# Minibinder variants against a VWFA domain-containing protein

The target is a VWFA domain-containing protein, or possibly one domain of it.

Target sequence: MNYTIQASQRTPALIIYLIDISASMNMLMEGRRRIDVVYEAISLAIRQMVFRSTKGNRLTARYRIAILAYSDDVYDLLNGVKGIDEIAAIGSLPDLTPKRFSDSAKAFLQAERILQAELPGMQDCPAPLVCHMTDGVSTGDDPEPIAKRIMNMSVPDGNVLVENIFLSDRLLETPIQDPRRWKGLTHNTPLQDEHAVKLRNMSSVLPESYREMLFEADYQLGEGAIMMLPGTCAELVSIGFQMSAATPVR

Starting minibinder: RARFTEDEIREFRSLPLDEQRQRLAKVLSSGLFAEEAAELSKDPNFLKTGKSISEALDTLFVRD

Folding the sequences together gives this model.
């Protein structure tokens, strides 16, 4: 049974965020810029992690995080992997300012390098998670082979998980009416966009422990759901980032 | 606003009041929560009563 190790200070969860900051992230969704919706959602996930990491008067670093914004290059916003305690001490997240390009392959390569460096010391830790947010096509090399290599990396708890949040209203034939009743996307779900098919190939199956945590938060993702969400509204984007923080903790 | 599970909320509320206060005080001392802490600290009973602790939770998080 995989994906059961609970994160703790001695065995923390590792989460690597890959954030598309291309020009299209200036486009609006529900009257807000896509990049602003994303910034709010990742900020919320980090606030959740701080609360879950606080015990009595102590903040225990149960999460270690990297944030890689990408365009024509990769911008490591935290200058390395940081514990949640270090992020809380800084007091704000770095700004996300859209640029022009969307070279996601470079971002996945940097995530692979981080994982190669980190996994040897993580044998007792929960399986790491890569959370990728994008609204479009890679403007460089194909990221899929790189994501597949990442998904084959492992610790005893399981393979590295890859999640994709796709900000497009072209993902599904039928729009999601109620995010809280949506059962999730599976390998059999019809997809409208060729880039969505590629992202599905780059997405892990949602572990049962993650699905249970999300169910307790009132999200009804079904058995066989994959870690891919359409970011068509602020709530769906928020669910996607909350999924990245669903690692069990003690 | 973040969502916590019913189990997480129940576990927090089962703690002694002093421990609930200490945990929230630690969370609110983070710069990530500076605006919330400033607003909540206007109450002279801030984190001194069960009611003020409930108000702090409601300010920081959405409940199911």

All structures and effects described here are computed predictions, and no binding has been measured.

1. Leu32Thr, in a binder loop, is predicted to destabilize the complex relative to the starting design, our initial reference. The side chain becomes smaller and more polar, but neither binder can be placed reliably on the target, so no contact explains the loss.

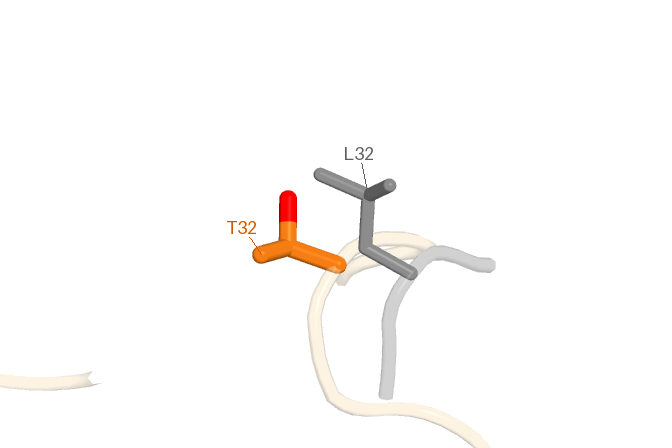
Leu32Thr, with the old binder overlaid on the new pose, the old side chain gray and the new one orange; target residues, otherwise blue, are too distant to appear. In every panel, a dashed line is a polar contact in that particular model; the text follows the consensus of the predictions, so the two can differ.

2. Pairing Leu32Thr with Gln22Ser, in helix 2, also gives lower predicted affinity than the reference. The binding mode is still uncertain, and we can say only that shortening residue 22 does not rescue the threonine.

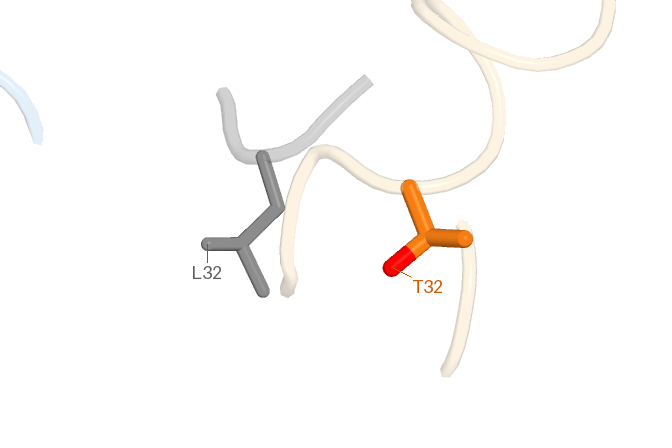
Leu32Thr in the double mutant, with the old binder overlaid on the new pose and no target residue near enough to draw.

3. The mutant carrying Phe4Trp and Thr5Ile in the N-terminal loop and Arg23Leu in helix 2 is predicted to bind more weakly. All three add nonpolar surface, but without a dependable pose the cause remains open.

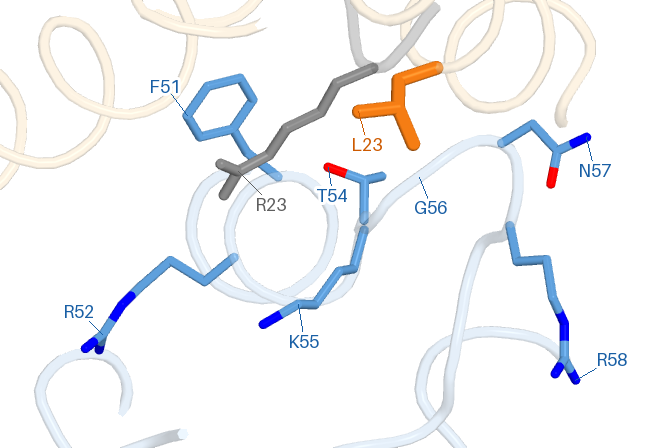
Arg23Leu with target Phe51, Arg52 and Thr54 through Arg58.

4. Phe12Tyr in helix 1, with the loop mutations Ser30Leu and Asp64Trp, leaves predicted affinity about where it was. These larger side chains do not settle the binder into a defined position, and the starting design remains the reference.

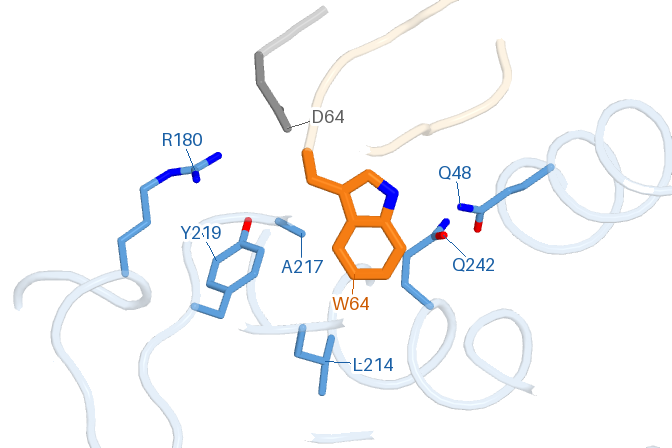
Asp64Trp, with the old binder overlaid on the new pose, among target residues including Gln48, Arg180 and Tyr219.

5. Together, Phe4Ile, Arg23Ala and Leu32Ala are predicted to destabilize the complex. The alanines remove most of two long side chains, which could cost packing, but the placement is too uncertain to support that or to single out a mutation.

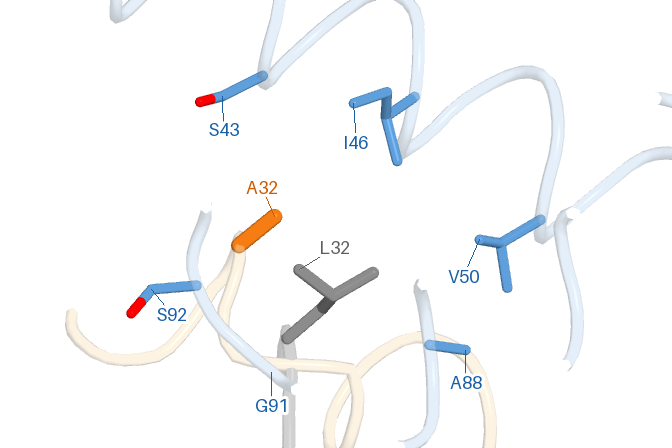
Leu32Ala with target Ser43, Ile46, Val50, Ala88, Gly91 and Ser92.

6. Predicted affinity is lower with Glu36Lys, a charge reversal in helix 3. An electrostatic penalty is plausible, although neither mutant nor reference is docked well enough to identify a partner.

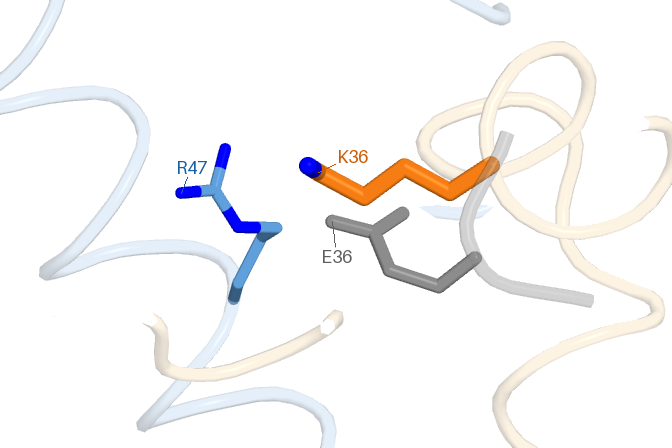
Glu36Lys with target Arg47.

7. Phe4Leu on its own is predicted to stabilize the complex, and it becomes the reference. The binder now adopts a credible pose, with Leu4 resting against target Phe51. A flexible aliphatic side chain may fit beside this ring more easily than a second aromatic does, though there are no trustworthy Phe4 contacts for comparison.

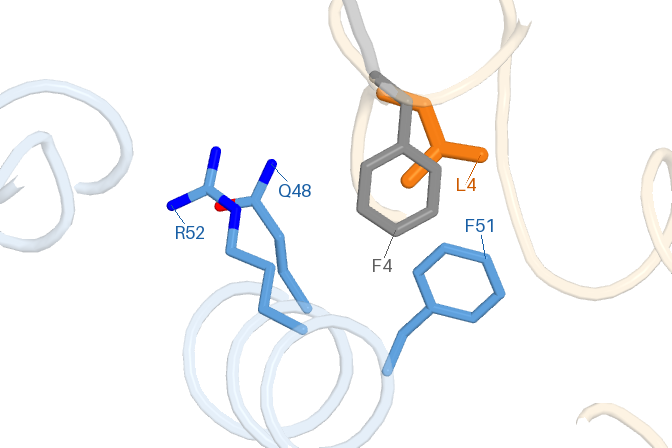
Phe4Leu with target Gln48, Phe51 and Arg52.

8. Phe61Val, in helix 4, makes no appreciable difference to predicted affinity and is not kept. Phe61 lies against target Phe51, whereas valine finds no consistent partner. Elsewhere, binder Arg3 loses its links to target Tyr219 and Glu235, and Glu6 its backbone hydrogen bond with target Glu216. In return, binder Ala2 meets target Arg47, and Leu32 gains packing with target Ile87 and Ser92. The gains and losses may roughly cancel.

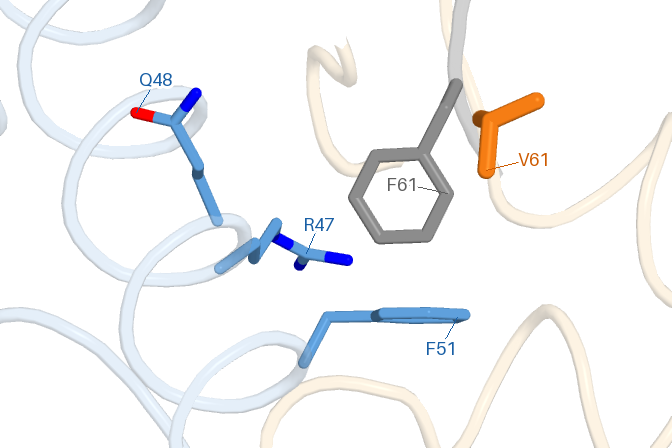
Phe61Val with target Arg47, Gln48 and Phe51.

9. With Asp7Lys in helix 1, the binder is predicted to bind more tightly, and the mutation is carried forward. Asp7 sits against target Glu216, bringing two negative charges together. Lys7 only grazes that glutamate, and binder Glu6 loses its backbone hydrogen bond to it. The benefit therefore probably comes from relieving repulsion, since no salt bridge forms in this mutant.

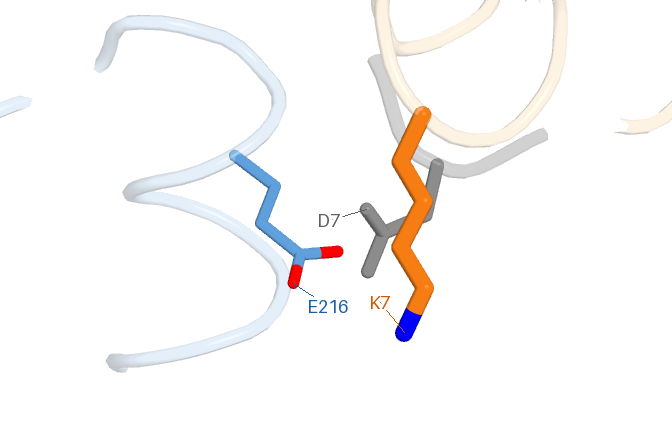
Asp7Lys with target Glu216.

10. Combining Lys26Ala in helix 2 with Leu32Trp gives much higher predicted affinity and a new reference. Leu32 touches target Ile87 and Ala88; the indole keeps both and extends across Ser43, Ile46, Gly91, Ser92 and Leu93. Residue 32 retains its backbone hydrogen bond to target Arg47 and trades one to the Gly91 backbone for one to the Ile87 backbone. Ala26 gives up target Thr54 but stays against Asn57 and Arg58, taking a positive charge away from that arginine.

Nearby, binder Gln22 reaches target Asn57 and Ser30 hydrogen-bonds to the backbone of target Ala88, while Arg23 loses its packing with target Phe51 and its bonds to the Phe51 and Thr54 backbones. Binder Lys7 also gains a salt bridge with target Glu216. The broad tryptophan contact looks like the main contribution, but the two mutations are not tested separately.

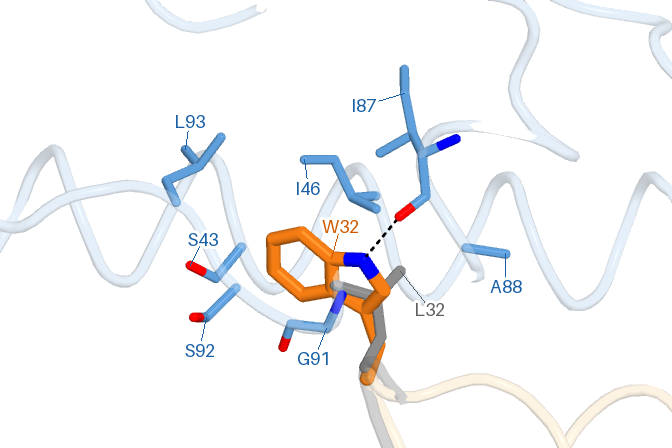
Leu32Trp with target Ser43, Ile46, Ile87, Ala88 and Gly91 through Leu93.

11. Arg3Lys with Glu6Arg is predicted to bind about as well as the reference, which stays in place. Lys3 behaves like the arginine, bonding to target Gln48 through its backbone while holding a positive charge near target Arg180. Glu6 has no persistent contact, and Arg6 merely brushes target Glu216 and Asp218. Binder Trp32 adds packing with target Arg47, without evident net benefit.

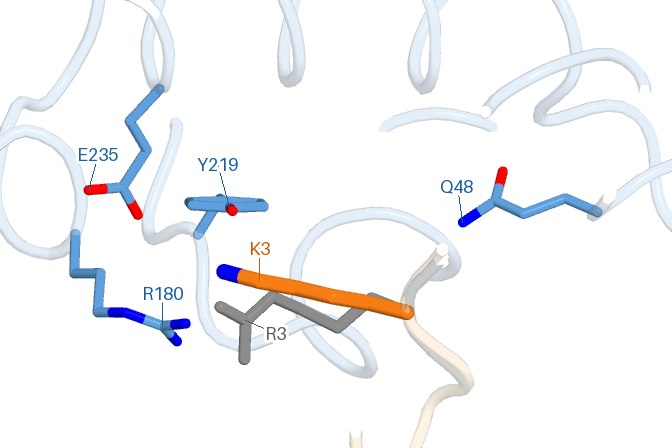
Arg3Lys with target Gln48, Arg180, Tyr219 and Glu235.

12. The combination of Arg3Trp, Leu4Trp and Trp32Gln is predicted to destabilize the complex severely. Gln32 still makes hydrogen bonds, but its packing shrinks to target Ile46 and Gly91. Trp4 loses the leucine's contact with target Phe51 and only skims Gln48. Binder Ala2 also comes away from target Leu44, and Ser30 loses its bond to target Ala88. Trp3 keeps the backbone bond to target Gln48, meets Leu44 and removes the charge near Arg180, but any benefit is outweighed. Lost nonpolar packing at positions 4 and 32 is the likely cause.

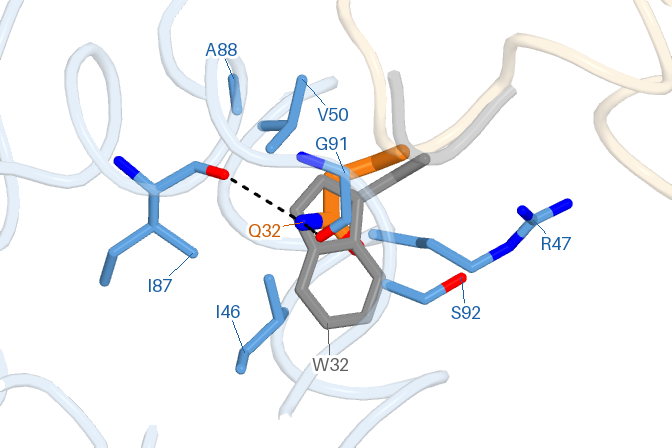
Trp32Gln with target residues including Ile46, Arg47, Ile87 and Gly91.

13. Lys7Met plus Arg23Thr lowers predicted affinity, so neither is retained. Methionine cannot form the lysine's salt bridge and scarcely reaches target Glu216. Thr23 preserves the contacts with target Thr54 and Gly56, adding a hydrogen bond to the Gly56 backbone. Packing shifts elsewhere toward target Phe51 and Thr54 and away from Asn57, Arg58 and Ala88. The missing charge pair may account for the drop, but so may this rearrangement.

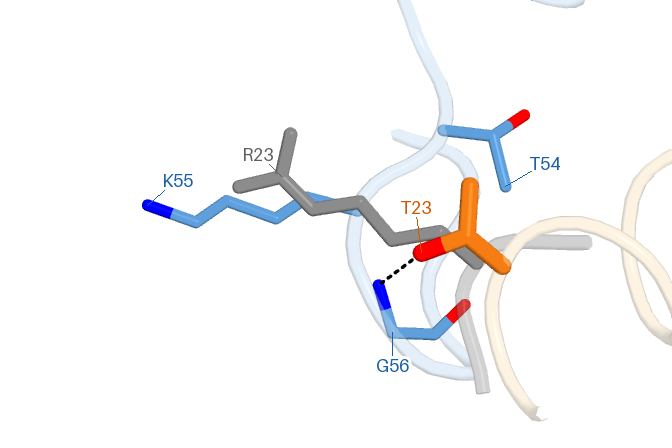
Arg23Thr with target Thr54, Lys55 and Gly56.

14. The mutant with Arg1Ser, Glu6Arg and Ser30Thr is predicted to bind more tightly and takes over as the reference. Unlike the unengaged glutamate, Arg6 forms a salt bridge with target Asp218 and lies against Glu216, with a hydrogen bond between their backbones. Ser1, like Arg1, hardly contacts target Leu44. Thr30 stays against target Ala88, although binder residues 30 and 31 both lose their hydrogen bonds to it. Binder Thr5 gains target Met213 and Arg23 engages target Thr54 and Gly56 more fully, while Lys7 loses its salt bridge and Ala26 leaves target Arg58. Arg6 is an attractive explanation, but it brings no gain alongside Arg3Lys in mutant 11, so its value may depend on context.

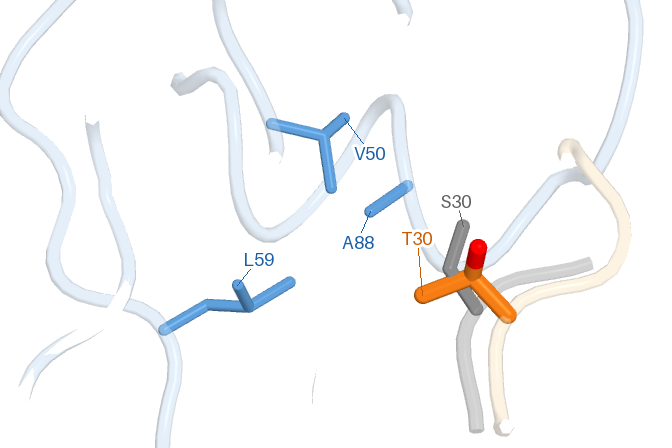
Ser30Thr with target Val50, Leu59 and Ala88.

15. When Ser1Met, Arg23Glu and Trp32Gln are introduced together, predicted affinity is far lower, and the mutant is set aside. The binder no longer has a reliable position. In the reference, Ser1 contributes little contact, but Arg23 holds target Thr54 and Gly56, and Trp32 covers the patch around target Ile46 and Ile87. Both mutants containing Trp32Gln fare very poorly, which implicates the loss of the indole, though the charge reversal at position 23 may contribute.

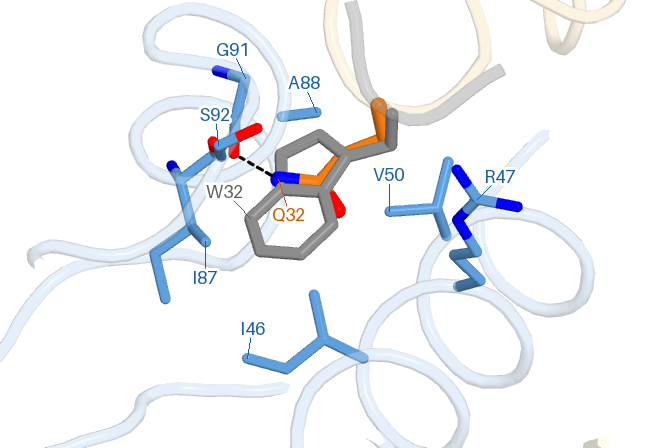
Trp32Gln with target Ile46, Arg47, Val50, Ile87, Ala88, Gly91 and Ser92.

The best design overall is mutant 14, which is predicted to bind far more tightly than the start and has a confidently modelled interface. It carries Arg1Ser, Phe4Leu, Glu6Arg, Asp7Lys, Lys26Ala, Ser30Thr and Leu32Trp.

Final sequence: SARLTRKEIREFRSLPLDEQRQRLAAVLSTGWFAEEAAELSKDPNFLKTGKSISEALDTLFVRD

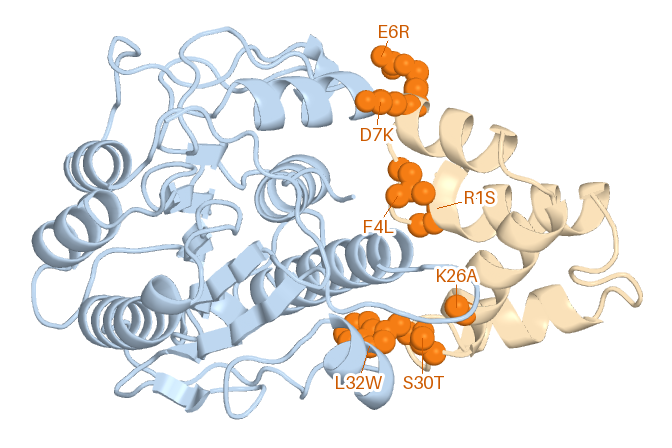
The final complex, with the target pale blue, the binder pale orange and side chains that differ from the start as orange spheres.

Against this target, the predictions favor two nonpolar anchors. One is a large aromatic, tryptophan, at binder position 32, spanning the target surface around Ile46, Ile87 and Leu93, with binder Phe33 beside it on target Arg47 and Val50. The other is leucine at position 4 against target Phe51, a ring also contacted by binder Phe12, Val27 and Phe61. Position 61 tolerates valine.

Around these anchors, the predictions favor complementary charge: lysine at position 7 and, less certainly, arginine at 6, facing target Glu216 and Asp218. In the final model, binder Glu8 and Glu36 pair with target Arg52 and Arg47 respectively, which may explain the penalty for Glu36Lys. Binder Arg23 and a small residue at 26 suit the target loop from Thr54 to Asn57.

The clearest things to avoid are aspartate at 7, lysine at 36, phenylalanine at 4 and a small or polar side chain at 32. Tryptophan at 4 and replacement of Arg23 also accompany lower predicted affinity, but that evidence comes only from combined mutations.